Biochemist: How does a helical minibinder grip a surface where histidines and charged side chains lie beside exposed aromatic rings? Covering the rings is favorable, but polar groups stripped of water need new partners. The target is a Rieske domain-containing protein from Pseudomonadota.

The target sequence is: MLHKVGHMSDIPEDDALTVDIDGRPIGVFKAAGKVFAVKNICPHKRAPLARGTVQGTMLPTSCAGQYQYGMENQVLKCPWHGWEFDLETGKCLFGVSNSRIKTYEVSIRDDEIYVDV

The starting binder is: NRRKRRIKRLLKKLIKKLENLIYSLDAADDEIKAAGPSHSGRRKDKMIDMMLEMATMMIKEAKLMVAALN

Folding the sequences together gives this model.
């Protein structure tokens, strides 16, 4: 079911809001013009993920001893204990846990944001 | 290289110990919360949160170092 959560202009860049959709707390993030929606509960200790940060992470390269920053605007960092989740798959990065975050499909129509719950 | 393999082995042991530390900290946190609110409980809970965040960062760094030695 598609639920209208607001207009692109209602969410400041690099910020998030929490909405309740059918009793589910959902965090809606806007970063670099992209919008992401997740269940607003970290699987570790139930931290409010909407207060986390959408960023990238340090990745290994094929060259030993060299790291590169990547996955910009694709990683959600939990605000409490810093667990990092891939926003595309919901998977916890670096195998810190086998847990996942719940992600929801987002569609934009005429700059209006819809979340598929 | 034999030295690289030894360093990787030691780092993997460290990762395992850190994973066990997180497990123990999570269990301690659960025990503190089950005991109910208190001054002492709130102080211990904040300390455990800091330790959990530090251990998480250490695992990430150790895994990056292991990958860098391949």
């Amino acid at each position: 079911m598609l639920h209208k959560v607001g207009h692109m202009s209602d969410i400041p860049e690099d910020d998030a809001l929490t909405v309740d959709i059918d009793g589910r707390p959902i965090g809606v993030f806007k970063a670099a013009g992209k919008v992401f929606a997740v269940k607003n509960i970290c699987p570790h200790k139930r931290a409010p993920l909407a207060r986390g940060t959408v960023q990238g992470t340090m990745l290994p390269t094929s060259c030993a001893g060299q790291y590169q920053y990547g996955m910009e605007n694709q990683v959600l960092k939990c605000p409490w204990h810093g667990w990092e989740f891939d926003l595309e798959t919901g998977k916890c990065l670096f195998g810190v846990s086998n847990s996942r975050i719940k992600t929801y499909e987002v569609s934009i129509r005429d700059d209006e944001i819809y979340v598929d719950v | 290289n034999r030295r690289k393999r030894r360093i990787k082995r030691l780092l993997k042991k460290l990762i395992k110990k850190l994973e066990n530390l997180i497990y123990s900290l999570d269990a301690a946190d659960d025990e503190i919360k089950a005991a109910g609110p208190s001054h002492s409980g709130r102080r211990k809970d904040k300390m455990i949160d800091m330790m959990l965040e530090m251990a998480t960062m250490m695992i990430k760094e150790a895994k990056l170092m292991v990958a860098a030695l391949n």

Structural biologist: All structures and outcomes here come from computation, not from experiment. Each variant is made from, and compared with, the best design so far, which we call the template.

Biochemist: True or false: the binder substitution D49→V loosens binding.

Structural biologist: True, it is predicted to bind less tightly. D49, on the binder's second helix, rests against target H81 and hydrogen-bonds to it. Valine's side chain cannot make that bond, which may be the cost, though the variant has no reliable placement on the target.

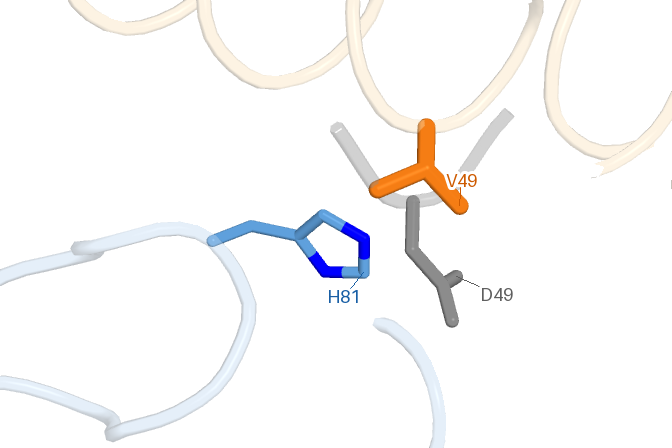
D49→V beside target H81, with the old side chain gray, the new one orange and the target's residues blue. Dashes in these pictures mark polar contacts in a single prediction; only those that persist from model to model count as bonds in the text.

Biochemist: My colleague thinks D26→P with L52→S binds more poorly than the template. Is that so?

Structural biologist: Yes, far more poorly in the prediction. D26, on the first helix, hydrogen-bonds to target H44 and meets target K45 through packing, a salt bridge and a backbone hydrogen bond. L52, on the second, lies against target H44 and H81. Proline removes a charge and can distort a helix, while serine gives up nonpolar bulk. No dependable complex emerges, and either could be responsible.

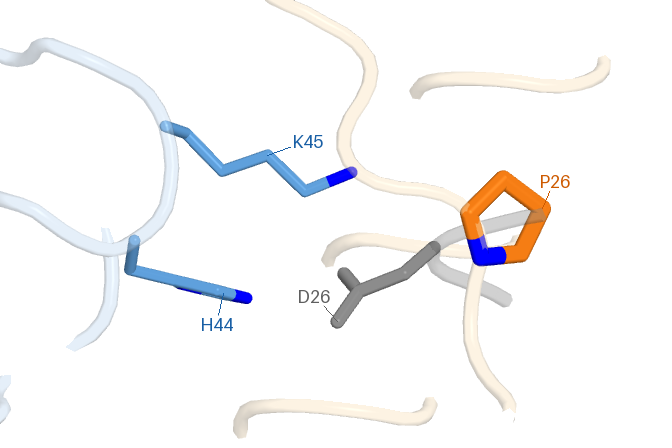
D26→P with target H44 and K45.

Biochemist: Will K63→R with L64→F let the binder engage more strongly?

Structural biologist: No, weaker binding is expected. On the second helix, K63 lies along target F94 and hydrogen-bonds to its backbone, while L64 nestles among target M58, L59, Y67 and F94. Charge and hydrophobicity are preserved, so the larger shapes may fit poorly, but the new contacts are uncertain and the two effects cannot be separated.

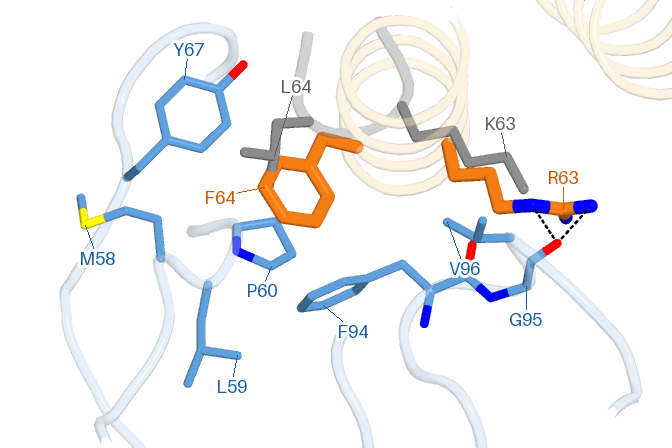
K63→R and L64→F with target M58, L59, Y67, F94 and their neighbors.

Biochemist: True or false: D49→L binds less tightly than the template.

Structural biologist: True, and the computed loss is large, with no trustworthy binding geometry. Leucine, like valine, replaces the carboxylate facing target H81 with hydrocarbon. Together they suggest that this position needs a hydrogen-bonding partner for the histidine.

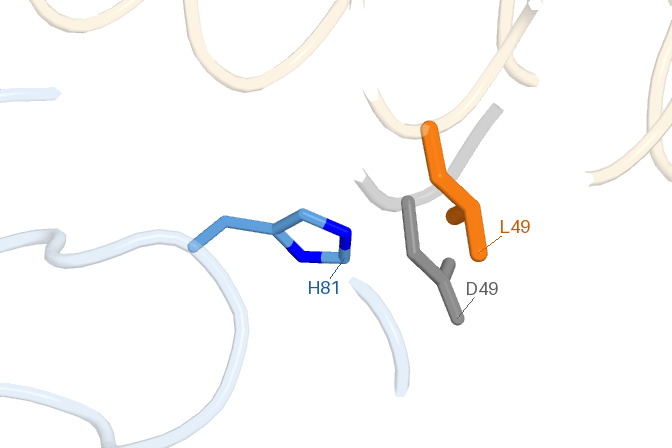
D49→L beside target H81.

Biochemist: Does D26→S weaken binding, as my colleague suspects?

Structural biologist: Yes, predicted binding falls sharply. Serine is polar, but it is shorter than aspartate and cannot form the salt bridge to target K45. Whether it still reaches target H44 is unclear, because this variant cannot be positioned with confidence.

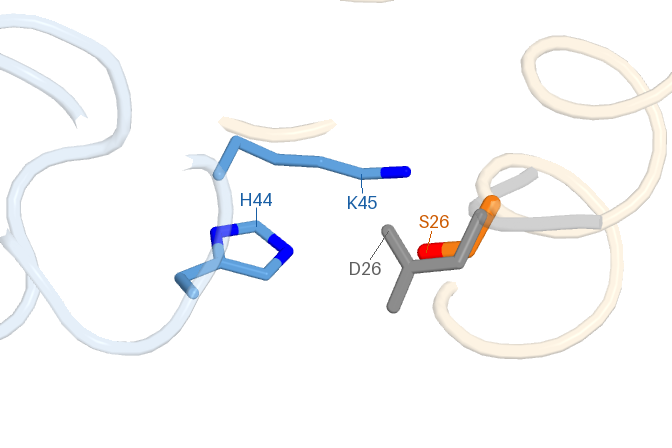
D26→S laid onto the template's pose, with target H44 and K45.

Biochemist: Will K60→Y with K63→W strengthen the grip?

Structural biologist: No, the modelled grip is much weaker. K60, on the second helix, hydrogen-bonds to target T57, pairs with target E84 and, like K63, leans on target F94. Aromatic rings might seem suited to a phenylalanine neighbor, but they cannot replace a salt bridge. The new arrangement is unresolved, and neither substitution can be singled out.

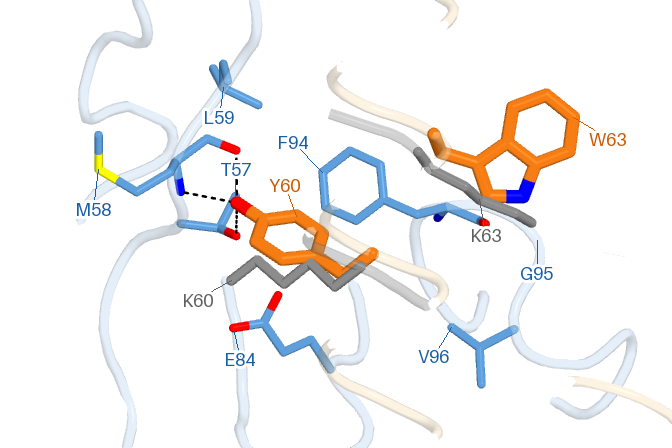
K60→Y and K63→W with target T57, E84, F94 and their neighbors.

Biochemist: True or false: D26→E binds less tightly.

Structural biologist: True, far less tightly by prediction, and without a convincing docked structure. Glutamate keeps the charge but adds a methylene. I infer that charge alone is insufficient, and that aspartate's reach suits target H44 and K45.

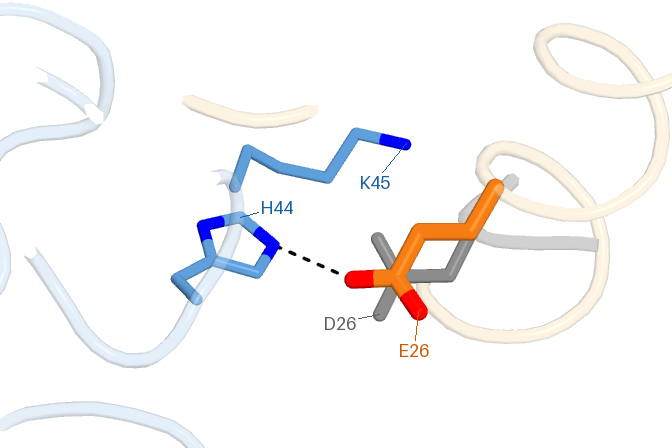
D26→E with target H44 and K45.

Biochemist: My colleague expects poorer binding from T56→K. Do you agree?

Structural biologist: Yes, the computed binding is poorer. T56, on the second helix, hydrogen-bonds to target W83 and sits against it and target V96. A long, charged lysine probably suits that spot less well, though where it would settle is uncertain.

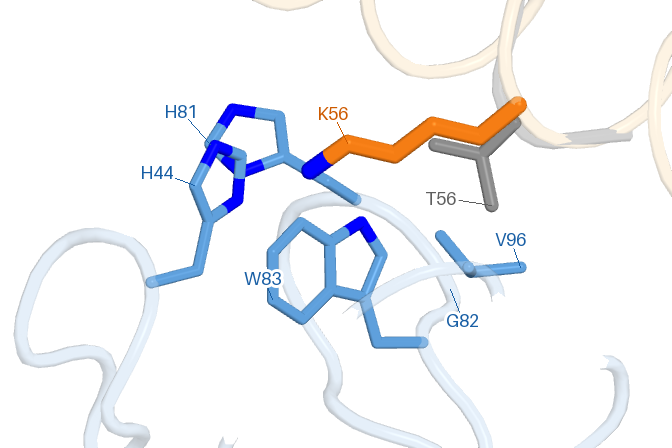
T56→K laid onto the template's pose, with target H44, H81, G82, W83 and V96.

Biochemist: Will E61→Y let the binder engage more strongly?

Structural biologist: Yes, more strongly in the prediction, and this becomes the template. E61, on the second helix, has no steady target contact, whereas tyrosine grazes target M58 and Y67. Elsewhere, binder K63 gains a hydrogen bond to the backbone of target G95, and binder A68 loses contact with target Y67. The ring may extend the nonpolar interface, but so light a touch explains the gain only partly.

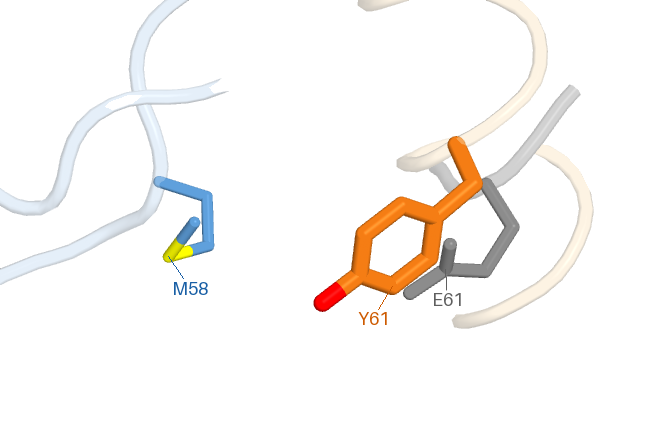
E61→Y beside target M58.

Biochemist: True or false: adding E53→I loosens binding.

Structural biologist: False; it is predicted to bind more tightly, so I53 joins Y61 in the template. At this second-helix position, both side chains lie against target H81. The contacts alone do not explain the gain, though isoleucine may cover the ring without the cost of partly burying a charge.

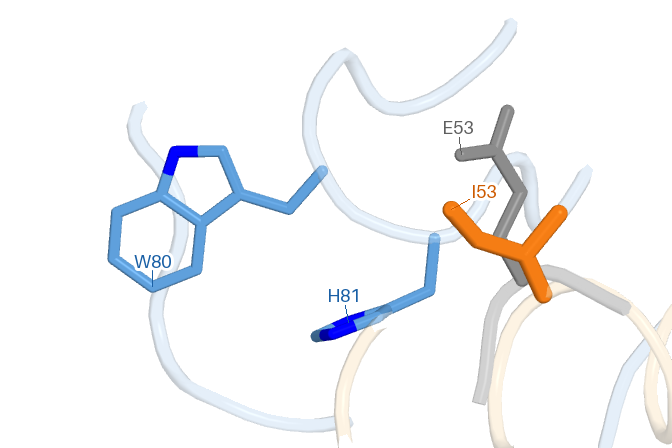
E53→I with target W80 and H81.

Biochemist: Is D26→S with I53→M a poorer binder, as my colleague thinks?

Structural biologist: Yes, much poorer as modelled. S26 keeps the hydrogen bond to target H44 and adds a backbone one with target K45, but M53 only brushes target H81, and binder K60 loses its bond to target T57. Looser packing may contribute, although D26→S alone is already costly in the starting design, so methionine's share is unknown.

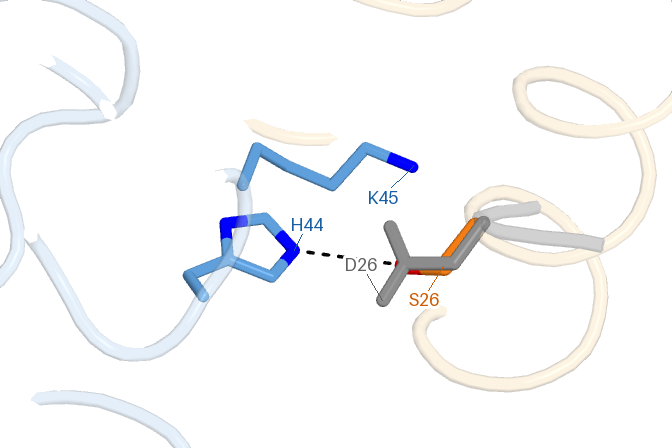
D26→S with target H44 and K45.

Biochemist: Will D29→K make the binder hold on more strongly?

Structural biologist: No, about as strongly by prediction, and the template keeps D29. This first-helix aspartate forms a salt bridge with target K45, whereas lysine simply lies against it. Tolerance of a charge reversal suggests that this bridge adds little, perhaps because water screens it.

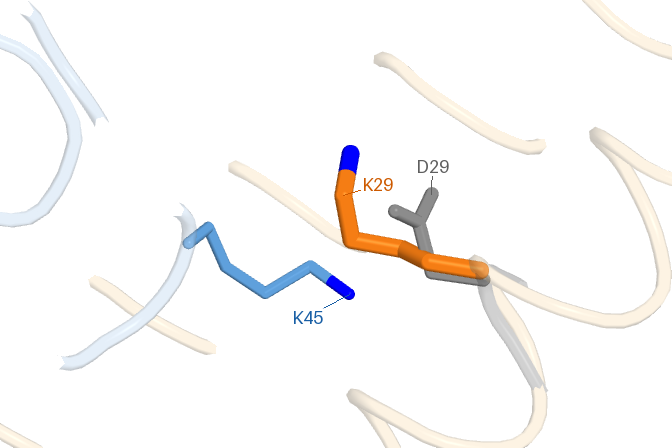
D29→K beside target K45.

Biochemist: True or false: T56→P binds less tightly than the template.

Structural biologist: True, the expected affinity drops. Proline still touches target W83 but loses threonine's hydrogen bond to it, and binder K63 loses its bond to the backbone of target G95. Both the missing hydroxyl and a disturbed helix could matter.

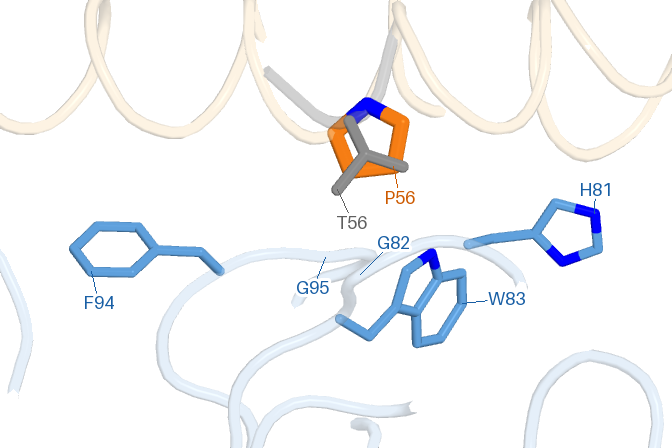
T56→P with target H81, G82, W83, F94 and G95.

Biochemist: My colleague thinks D45→K with M65→E weakens binding. Does it?

Structural biologist: No, predicted binding is stronger, and both second-helix substitutions enter the template. M65 only skims target A64 and Y67. Glutamate settles against both and hydrogen-bonds to target Y67 and the backbone of target G65, while binder A68 loses contact with target A64. Binder position 45 has no steady contact before or after. The new bonds offer a plausible explanation, but neither substitution appears alone, and K45 on the binder could act through overall charge or helix stability.

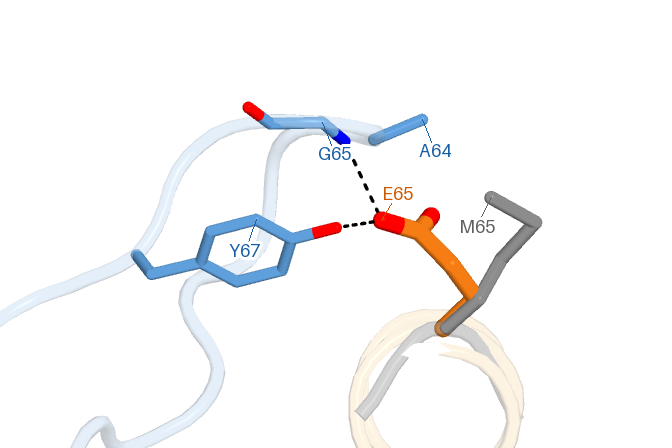
M65→E with target A64, G65 and Y67.

Biochemist: Will I53→F with T56→I improve engagement?

Structural biologist: No, it is computed to bind less strongly. F53 makes only glancing contact with target H81, where isoleucine sits firmly. I56 touches target W83 and G95 but lacks the hydrogen bond to W83. Either could be responsible, although every variant lacking the hydroxyl at binder position 56 fares worse.

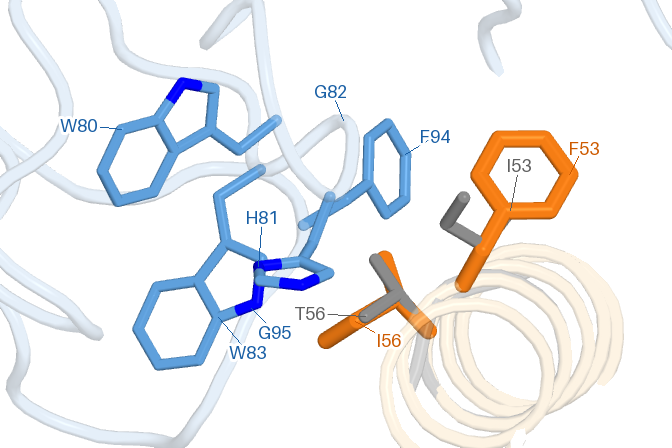
I53→F and T56→I with target W80, H81, W83, G95 and their neighbors.

Biochemist: True or false: D29→P loosens binding.

Structural biologist: True, according to the prediction. Proline gives up the salt bridge and hardly reaches target K45, and binder D30 also loses its bridge to that lysine. Since D29→K is tolerated, I suspect helix distortion and the loss at D30 more than the missing charge at 29.

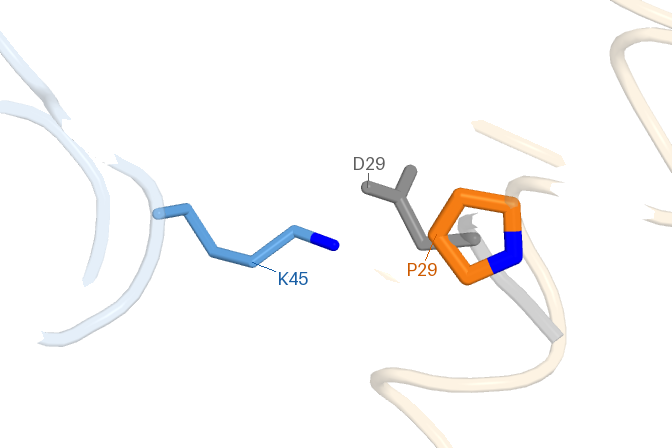
D29→P beside target K45.

Biochemist: Is K60→N weaker than the template, as my colleague believes?

Structural biologist: Yes, far weaker in the model. K60 bonds to target T57, pairs with target E84 and lies across target M58 and F94. Asparagine keeps only the F94 contact, adding a hydrogen bond to the backbone of target G95. Binder E19 also loses its hydrogen bonds to target S97. Lysine's length and charge both appear useful here.

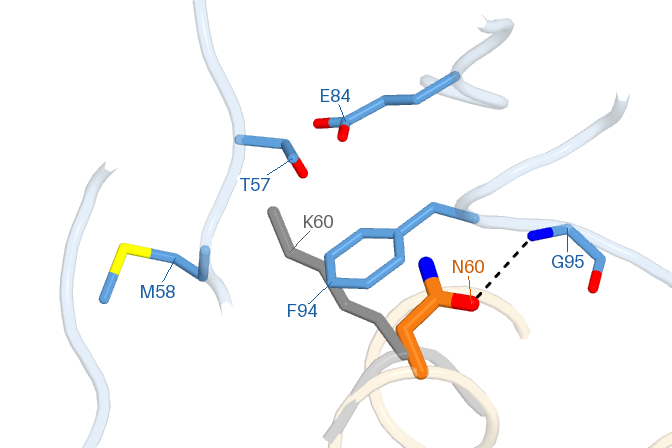
K60→N with target T57, M58, E84, F94 and G95.

Biochemist: Which design comes out best overall?

Structural biologist: The one carrying D45→K, E53→I, E61→Y and M65→E. It is predicted to bind far better than the start, with a confidently modelled interface.

Its sequence is: NRRKRRIKRLLKKLIKKLENLIYSLDAADDEIKAAGPSHSGRRKKKMIDMMLIMATMMIKYAKLEVAALN

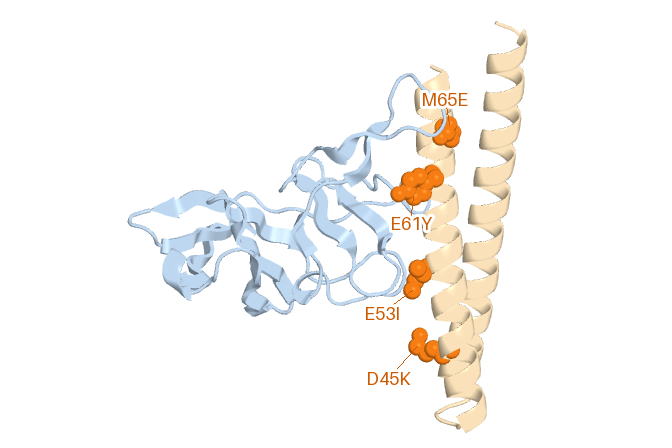
The final complex, with the target pale blue, the binder pale orange and side chains that differ from the start as orange spheres.

Biochemist: So what does this target want from a binder?

Structural biologist: The predictions favor precisely sized polar anchors: aspartate at binder position 26 for target H44, aspartate at 49 for target H81, threonine at 56 for target W83, and lysine at 60 for target T57 and E84. Around these, they favor isoleucine at 53 against target H81 and tyrosine at 61 against target Y67. Glutamate at 65, favored together with lysine at 45, supplies hydrogen bonds to target G65 and Y67. Binder L52, K63 and L64 provide packing and look worth keeping, though they change only in paired substitutions.

Charge at binder position 29 seems negotiable. The predictions disfavor prolines in the contacting helices, hydrocarbon in place of the polar anchors, and even a conservative change of length at 26. Aromatic bulk helps at a position with no steady contact, but every variant that puts it in place of an established contact is predicted to bind worse.